# Design review: an antibody Fv against a stress-response A/B barrel protein

The target was a stress-response A/B barrel domain-containing protein from Neocallimastigaceae.

Target sequence: MAILHTIIFKAKADVKQEEVEKVLKALGDLGKVIPNLSNYKCGTNFSDRSKGFTHSFQVEVPDKDALQVYQVHPEHVRVRDTMLKPIAEDLLCIDYEF

Starting Fv, numbered sequentially along each chain: VH: EVQLVESGGGLVQPGGSLRLSCAASGFSISKDSIHWVRQAPGKGLEWIGEIDPFFNYKNVHEKFKDRFTISVDKAKNSAYLQMNSLRAEDTAVYYCTRLNYDGPSYGALDVWGQGTLVTVSS VL: DIQLTQSPSSLSASVGDRVTITCRASESVDFAGYVYLQWYQQKPGKAPKLLIYANGNLQSGVPSRFSGSGSGTDFTLTISSLQPEDFATYYCQQSYTGYTFGQGTKLEIK

Predicted complex (target, then binder):
Amino acid sequence: MAILHTIIFKAKADVKQEEVEKVLKALGDLGKVIPNLSNYKCGTNFSDRSKGFTHSFQVEVPDKDALQVYQVHPEHVRVRDTMLKPIAEDLLCIDYEF
Amino acid sequence: EVQLVESGGGLVQPGGSLRLSCAASGFSISKDSIHWVRQAPGKGLEWIGEIDPFFNYKNVHEKFKDRFTISVDKAKNSAYLQMNSLRAEDTAVYYCTRLNYDGPSYGALDVWGQGTLVTVSS
Amino acid sequence: DIQLTQSPSSLSASVGDRVTITCRASESVDFAGYVYLQWYQQKPGKAPKLLIYANGNLQSGVPSRFSGSGSGTDFTLTISSLQPEDFATYYCQQSYTGYTFGQGTKLEIK
């Protein structure tokens, strides 16, 4: 069963949209170096039912082993820690099989 | 002032278990990553693992993952290292340390506790 | 794991000497202009202390006689004028793929 890995985050109020877009692009570019990632999507939220959350991204992986490879991959960890964390005030992760 | 203080070390028999504590002050553990590093007598530094409560992420080196577990209690601003099935070679000083999240210094372990000694002896 | 090999394993030097310690990584730890290599000082009975982060950046409170240089797989810690308080063991550490430390270099002061 494939897995959809989804992140919903709240960008810090003082962070410009341009800077968030650079982070979202870097997360998508991980597909060039991490195996078995597919169907990356990201966007800026326009719903008023989001409790202040501002952005989301998602990616598909074929199974839980591939998800683990992604989660601990050095390139992912670097982007997560040096790019995403500094611009995010809060974050939720939802993973499910489909 | 930013500090980490380890506790819970002591003498334990082979096959035993021990839980080490790492109390943080001067910063919130809920937003930073805590790492565990050990040093056997007369030997070098060995990385054990990390926990990042912001991402709900743990990573323990393959060498230890079957026996060692890292956890956090945000309310107590503390991290823990649970060590099971201890062996003589686990005798070491155990440090907790903080990962620096400032962009230019990423990957640097900038705050260290004083260490706590674990002795595994028959 | 990326292995780090330090040279020399130990050395003795006099106050005022220029000291050089090398660290060689089994794989590059230099990516896109960012270097994932740190240096630590550890005195007997004490925790390690961060000296240098990202190759050439001095941690706050560390004397300017300490410097780091290198790229790719080859890195150097230099102490430009050795002081009595510099007696210690020095470790390099990489954070590009996981976290690993060099075996250490013990510096004795004559």
């Amino acid at each position: 069963m494939a897995i959809l890995h989804t992140i919903i985050f709240k960008a810090k109020a003082d962070v410009k949209q341009e800077e968030v877009e650079k982070v979202l692009k870097a997360l998508g570019d991980l597909g060039k170096v991490i195996p078995n990632l597919s169907n990356y999507k990201c966007g800026t939220n326009f719903s008023d039912r989001s409790k202040g959350f501002t952005h989301s991204f998602q990616v598909e992986v074929p199974d839980k082993d591939a998800l683990q490879v992604y989660q601990v991959h050095p390139e992912h960890v670097r982007v997560r820690d040096t790019m995403l964390k500094p611009i995010a005030e809060d974050l939720l992760c939802i993973d499910y099989e489909f | 002032e930013v500090q980490l203080v380890e506790s819970g070390g002591g003498l334990v028999q082979p096959g035993g278990s021990l839980r080490l504590s790492c109390a943080a002050s001067g910063f919130s553990i809920s937003k930073d990553s805590i790492h565990w590093v050990r040093q056997a007598p007369g030997k070098g530094l060995e990385w054990i693992g990390e926990i990042d409560p912001f991402f709900n992420y743990k990573n323990v080196h393959e060498k230890f993952k079957d026996r060692f577990t890292i956890s956090v209690d945000k309310a107590k601003n503390s991290a823990y290292l649970q060590m099971n099935s201890l062996r003589a070679e686990d005798t070491a000083v155990y440090y907790c340390t903080r990962l620096n999240y400032d962009g230019p210094s990423y990957g640097a372990l900038d705050v260290w506790g004083q260490g706590t000694l674990v002795t595994v002896s028959s | 794991d990326i292995q780090l090999t330090q040279s020399p394993s130990s050395l003795s030097a006099s106050v005022g000497d220029r000291v050089t310690i090398t660290c060689r990584a089994s794989e590059s730890v230099d990516f896109a202009g960012y270097v994932y290599l740190q240096w630590y000082q550890q005195k007997p009975g004490k925790a390690p202390k961060l000296l240098i982060y990202a190759n050439g950046n001095l941690q706050s409170g560390v004397p300017s006689r300490f410097s780091g240089s290198g790229s790719g797989t080859d890195f150097t810690l230099t102490i430009s004028s050795l002081q009595p308080e510099d007696f210690a063991t020095y470790y390099c550490q990489q954070s590009y793929t996981g976290y690993t430390f060099g075996q250490g270099t013990k510096l004795e002061i004559k």

All structures and binding outcomes here are predictions, with no affinity measurements behind them.

## 1. Heavy-chain p.Pro104Asp

With heavy-chain p.Pro104Asp in CDR-H3, the Fv was predicted to bind better than the starting design, and this variant became the baseline. Neither the proline nor the aspartate kept a steady contact with the target, so the contacts did not explain the gain. Aspartate frees the backbone from proline's ring and adds a negative charge, which may have suited the loop or a target site rich in arginine and lysine.

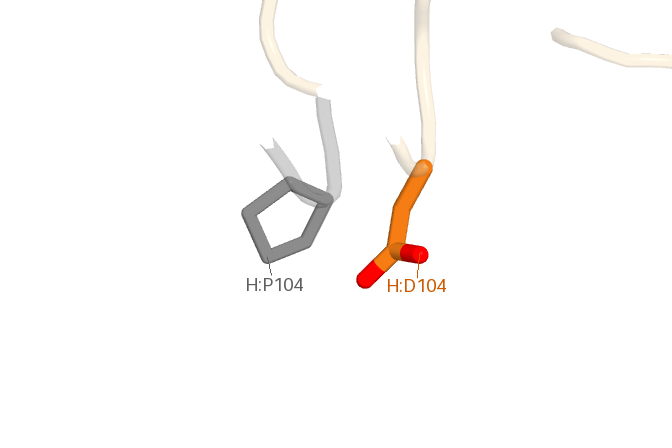
Heavy-chain p.Pro104Asp, with the old side chain in gray and the new one in orange; target residues, blue in the close-ups, are too distant to be drawn here. Only one of the repeated predictions is pictured each time, with dashes for its possible hydrogen bonds; the description keeps to bonds found in a majority of the models.

## 2. Heavy-chain p.Leu99Asp

Heavy-chain p.Leu99Asp, also in CDR-H3, came out far behind the baseline in the prediction and was dropped. The leucine had only grazed target Asp81, yet with aspartate the Fv could not be placed reliably on the target. A carboxylate near Asp81 could have been repelled, or the leucine may have been supporting the loop from within. Without a trustworthy structure, both explanations remained tentative.

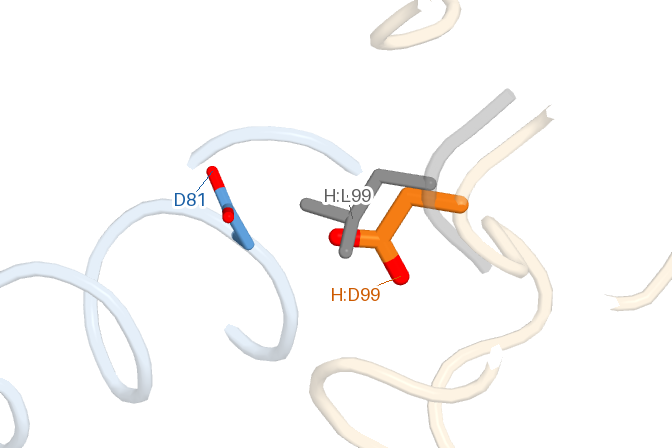
Heavy-chain p.Leu99Asp beside target Asp81.

## 3. Heavy-chain p.Phe55Ser and light-chain p.Tyr34Pro

Together, heavy-chain p.Phe55Ser and light-chain p.Tyr34Pro were predicted to destabilize the complex severely, and neither was kept. In the baseline, Phe55 of CDR-H2 lay against target Arg80, Lys85 and Leu91, while Tyr34 of CDR-L1 rested on target Arg78. The variant gave no dependable binding arrangement from which to read new contacts.

A phenyl ring can cover both a leucine and the hydrocarbon stems of arginine and lysine, which serine is too small and polar to do. Proline could also have distorted CDR-L1, so the loss could not be assigned to either mutation alone.

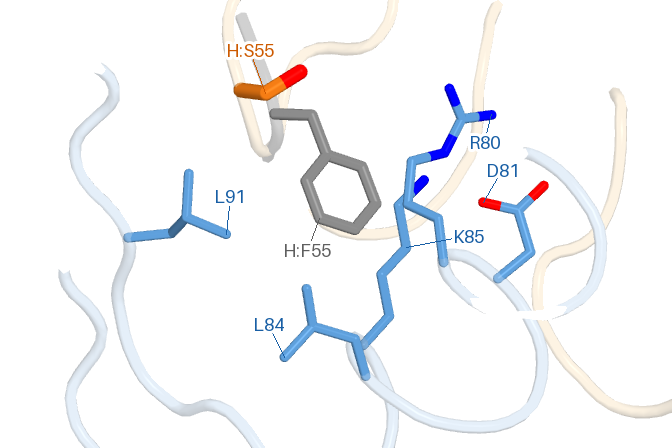
Heavy-chain p.Phe55Ser with target Arg80, Asp81, Leu84, Lys85 and Leu91.

## 4. Heavy-chain p.Lys31Gln

Heavy-chain p.Lys31Gln in CDR-H1 left predicted binding about the same, and the baseline stood. Lysine and glutamine both formed a hydrogen bond to target Lys85 through their own backbone. Such a bond needs no particular side chain, and the result suggested that the lysine's charge had been contributing little.

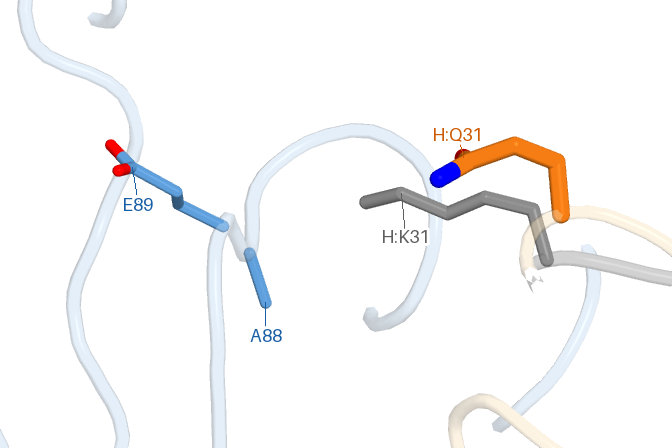
Heavy-chain p.Lys31Gln near target Ala88 and Glu89.

## 5. Heavy-chain p.Lys31Arg

The modelled interaction got stronger with heavy-chain p.Lys31Arg, which joined p.Pro104Asp in the baseline. Arginine preserved the backbone hydrogen bond to target Lys85 and added hydrogen bonds to the backbone of target Lys85 and Ala88. It also brought a positive charge close to target Lys12.

The broad guanidinium group can donate hydrogen bonds in several directions, which suits the exposed carbonyls where a helix gives way to a loop. Those bonds apparently outweighed any repulsion. Since lysine had done no better than glutamine, arginine's reach and geometry were a likelier explanation than charge alone.

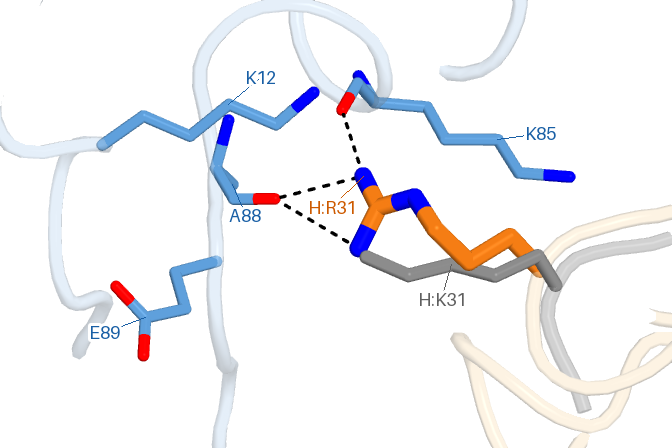
Heavy-chain p.Lys31Arg with target Lys12, Lys85, Ala88 and Glu89.

## 6. Light-chain p.Tyr34Arg

Light-chain p.Tyr34Arg came out level with the baseline in the prediction and was not adopted. The CDR-L1 tyrosine had leaned on target Arg78, whereas the arginine found no lasting contact. Losing that packing at no evident cost suggested that it was a minor part of the interface.

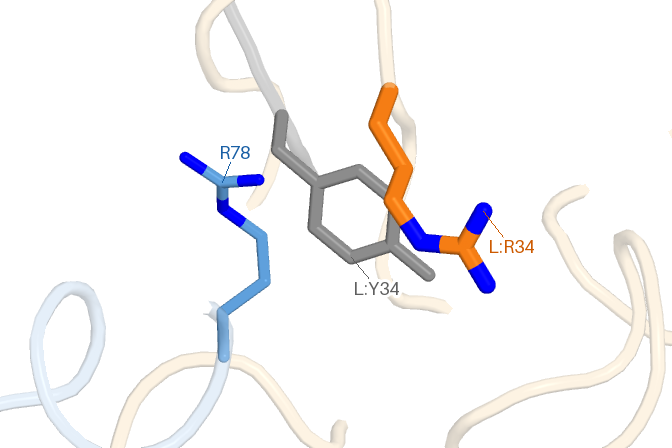
Light-chain p.Tyr34Arg near target Arg78.

## 7. Heavy-chain p.Phe55Asp and light-chain p.Tyr34Trp

The variant combining heavy-chain p.Phe55Asp with light-chain p.Tyr34Trp was predicted to bind far worse and was set aside. Heavy-chain Asp55 formed a salt bridge with target Arg80 in place of the ring's packing against target Arg80, Lys85 and Leu91. Heavy-chain Asp52 also gained a salt bridge to that arginine, but heavy-chain Phe54 lost contact with target Glu89. Light-chain Trp34 did not keep the tyrosine's contact with target Arg78.

Exposed salt bridges often yield little, because both partners must shed water to form them. Here they probably could not repay the lost nonpolar contact, although the bulky tryptophan may have carried its own cost.

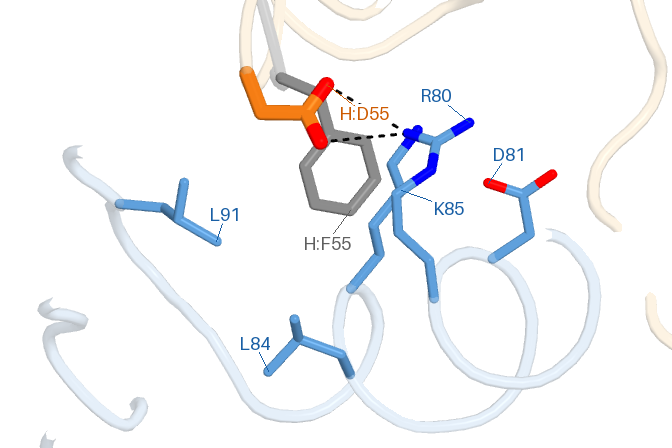
Heavy-chain p.Phe55Asp with target Arg80, Asp81, Leu84, Lys85 and Leu91.

## 8. Heavy-chain p.Asp32Met

The modelled interaction was essentially unchanged by heavy-chain p.Asp32Met, so the aspartate stayed. Both residues at this CDR-H1 position only brushed target Lys85. The aspartate had formed no salt bridge with it and the methionine gained no substantial packing, consistent with a peripheral position.

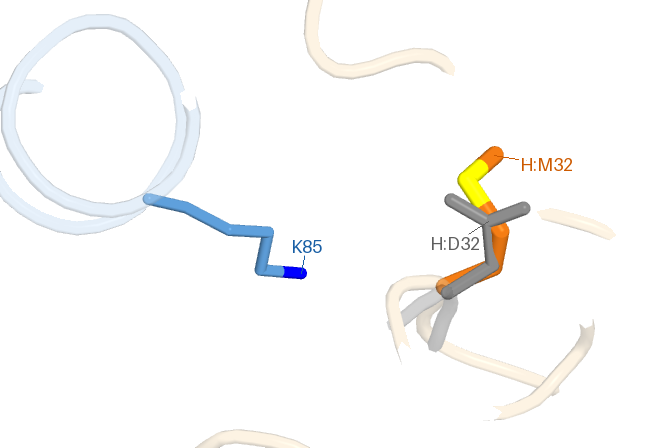
Heavy-chain p.Asp32Met beside target Lys85.

## 9. Heavy-chain p.Tyr57Phe and light-chain p.Tyr36Asp

Heavy-chain p.Tyr57Phe and light-chain p.Tyr36Asp were jointly predicted to stabilize the complex, and both entered the baseline. In CDR-H2, Tyr57 had made only glancing contact with target Val72 and Arg80. Phe57 settled against the valine, and nearby heavy-chain Phe55 extended its packing to target Leu84. In CDR-L1, Tyr36 had rested on target Pro74 and hydrogen-bonded to target Glu75; Asp36 exchanged these contacts for a salt bridge with target Arg78.

A ring without a hydroxyl suits a valine surface, and a carboxylate complements arginine. Either change, or both, could have produced the gain, since neither was tested alone.

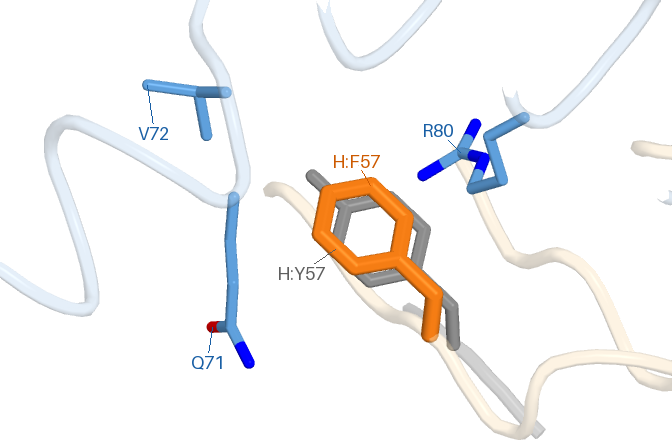
Heavy-chain p.Tyr57Phe with target Gln71, Val72 and Arg80.

## 10. Heavy-chain p.Phe55Tyr and p.Tyr101Phe

Pairing heavy-chain p.Phe55Tyr with heavy-chain p.Tyr101Phe made no appreciable difference to predicted binding, and the baseline was retained. Tyr55 still covered target Arg80, Lys85 and Leu91 and added hydrogen bonds to the backbone of that arginine and lysine, but lost target Leu84. In CDR-H3, Phe101 stayed against target Asp81 and Lys85 while giving up the tyrosine's hydrogen bond to the latter.

The rings may have mattered more than the hydroxyls at both positions. Alternatively, a gain at one may have cancelled a loss at the other.

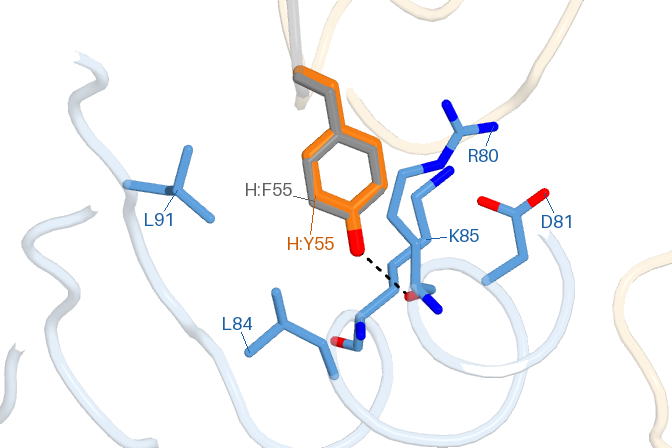
Heavy-chain p.Phe55Tyr with target Arg80, Asp81, Leu84, Lys85 and Leu91.

## 11. Heavy-chain p.Arg31Lys and p.Phe57Tyr

Restoring two starting residues through heavy-chain p.Arg31Lys and p.Phe57Tyr made the modelled interaction weaker, so Arg31 and Phe57 remained. In this baseline, Arg31 hydrogen-bonded to the backbone of target Lys85, Ala88 and Glu89. Of these, lysine reached only Glu89, though its own backbone still bonded to target Lys85. Tyr57 lay against target Arg80 instead of Val72.

The result agreed with the advantage of arginine in variant 5, but did not establish a separate benefit for heavy-chain Phe57.

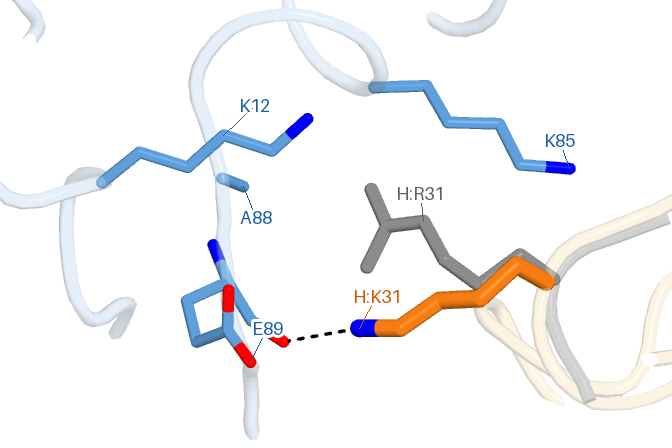
Heavy-chain p.Arg31Lys with target Lys12, Lys85, Ala88 and Glu89.

## 12. Light-chain p.Tyr96Asp

Light-chain p.Tyr96Asp in CDR-L3 came out behind in the prediction and was not carried forward. The tyrosine had sat against target Pro74, which the aspartate scarcely reached. Aromatic faces pair well with proline's nonpolar ring, and a short, charged side chain was probably a poor substitute.

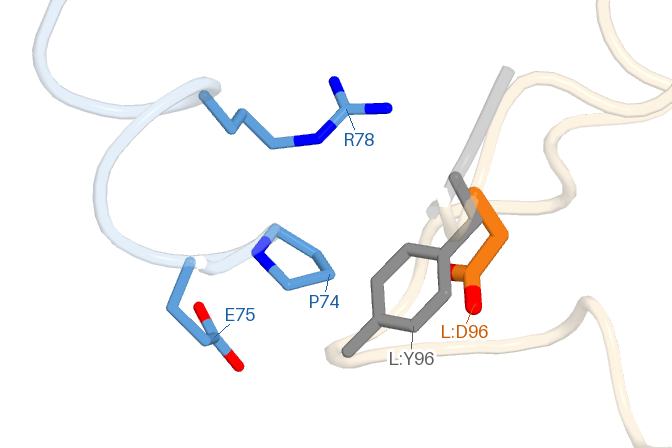
Light-chain p.Tyr96Asp with target Pro74, Glu75 and Arg78.

## 13. Light-chain p.Thr97Lys

With light-chain p.Thr97Lys, the Fv was predicted to bind about as well as the baseline, which was kept. The CDR-L3 threonine had skimmed target Pro74, and lysine made fuller contact with it. The added contact brought no clear benefit, perhaps because restraining a long, flexible side chain offset it.

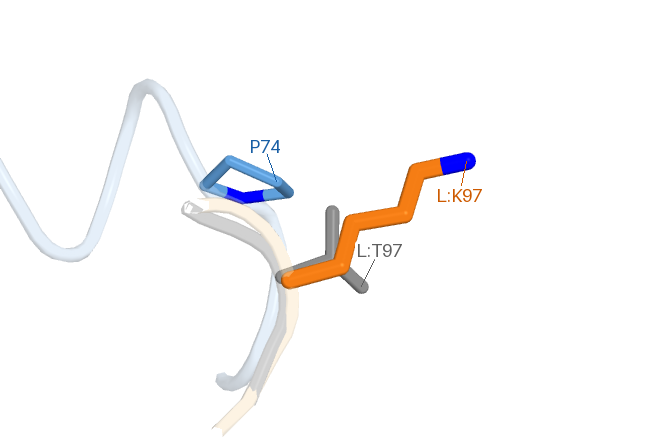
Light-chain p.Thr97Lys beside target Pro74.

## 14. Heavy-chain p.Phe54Met and p.Leu99Phe

Heavy-chain p.Phe54Met with heavy-chain p.Leu99Phe made the modelled interaction much weaker, and both were discarded. Phe54 in CDR-H2 had spanned target Lys85, Ala88, Glu89, Asp90 and Leu91, and methionine no longer reached Glu89 or Asp90. Phe99, like the leucine, had only marginal contact with target Asp81. Heavy-chain Phe57 gained packing against target Gln71, which did not rescue the variant.

A flexible methionine may have covered the target's loop and strand less well than a flat ring. Equally, the larger residue at position 99, already sensitive in variant 2, may have crowded the base of CDR-H3. The two effects could not be separated.

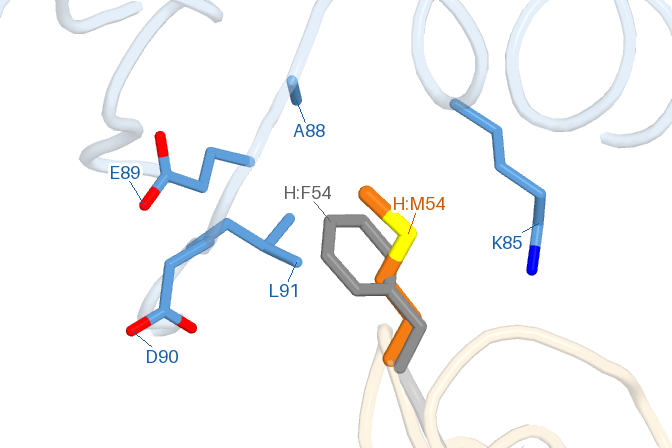
Heavy-chain p.Phe54Met with target Lys85, Ala88, Glu89, Asp90 and Leu91.

## 15. Light-chain p.Tyr34Arg

Light-chain p.Tyr34Arg, now on the baseline from variant 9, again left predicted binding about the same and was not kept. This time the arginine lay against target Arg78, as the tyrosine had, bringing like charges together. Arginines can stack despite their charge, and nearby light-chain Asp36 may have eased the repulsion. Together with variant 6, however, the simpler reading was that this contact mattered little.

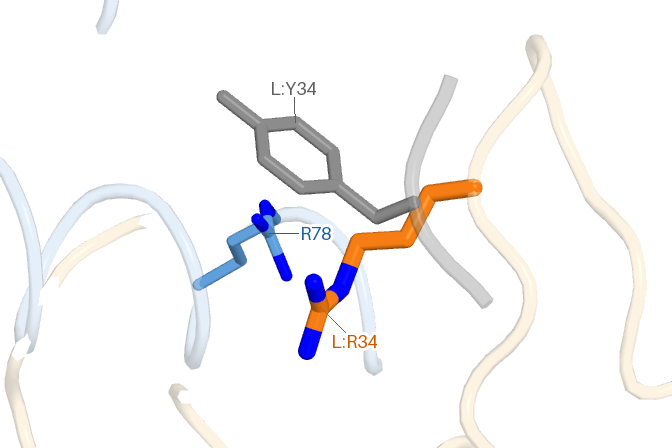
Light-chain p.Tyr34Arg beside target Arg78.

## 16. Heavy-chain p.Phe55Thr

Heavy-chain p.Phe55Thr was predicted to destabilize the complex, and the phenylalanine stayed. Threonine maintained contact with target Lys85 and Leu91 but lost target Arg80 and Leu84. As the only mutation made alone at this position, it gave the cleanest evidence for the value of the ring, which probably served to bridge the target's helix and strand. That reading also fitted the paired variants, in which tyrosine was tolerated while serine and aspartate accompanied large losses.

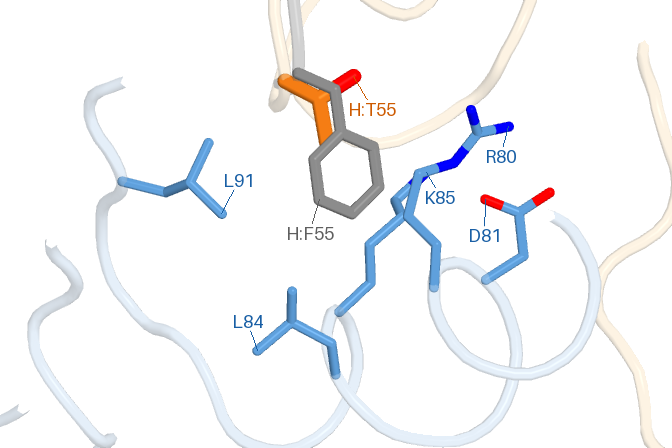
Heavy-chain p.Phe55Thr with target Arg80, Asp81, Leu84, Lys85 and Leu91.

## The resulting design

The best design was variant 9, which was predicted to bind far better than the starting Fv and had a confidently modelled interface. It carried heavy-chain p.Lys31Arg, p.Tyr57Phe and p.Pro104Asp, along with light-chain p.Tyr36Asp.

Final sequence: VH: EVQLVESGGGLVQPGGSLRLSCAASGFSISRDSIHWVRQAPGKGLEWIGEIDPFFNFKNVHEKFKDRFTISVDKAKNSAYLQMNSLRAEDTAVYYCTRLNYDGDSYGALDVWGQGTLVTVSS VL: DIQLTQSPSSLSASVGDRVTITCRASESVDFAGYVDLQWYQQKPGKAPKLLIYANGNLQSGVPSRFSGSGSGTDFTLTISSLQPEDFATYYCQQSYTGYTFGQGTKLEIK

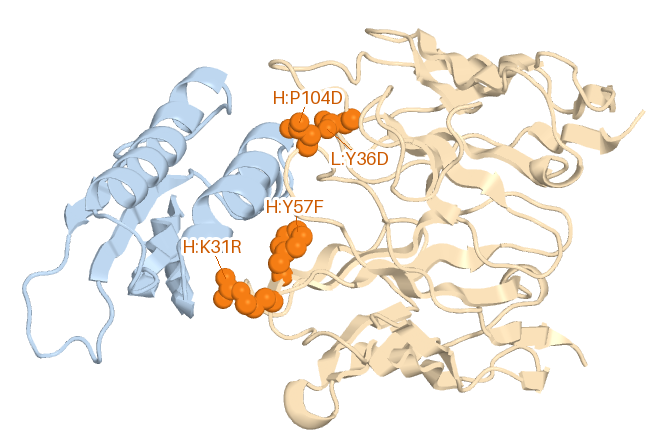
The whole final complex, with the target in pale blue, the Fv in pale orange and the side chains that differ from the start as orange spheres.

## What the predictions favored against this target

The predictions favored an aromatic core over the target's Arg80 to Leu91 stretch. Heavy-chain position 55 did best with a ring, and Phe54 beside it made broad contact, though its contribution was never isolated. Heavy-chain Tyr101 and Tyr106 covered target Asp81, while heavy-chain Asp52 formed a salt bridge with target Lys85; neither Tyr106 nor Asp52 was varied.

Around that core, the favored residues were arginine at heavy-chain 31, bonding to the target backbone, and tyrosine at light-chain 96, against target Pro74. Heavy-chain Phe57 on target Val72 and light-chain Asp36 opposite target Arg78 were supported as a pair. Heavy-chain Asp104 was preferred to proline despite having no steady contact.

The predictions argued against small polar residues at heavy-chain 55, aspartate at light-chain 96, and replacing heavy-chain Leu99, particularly with an acid. The single mutations at heavy-chain 32 and light-chain 34 and 97 changed little. Overall, the models favored preserving the central aromatic packing and adding polar contacts around its edge.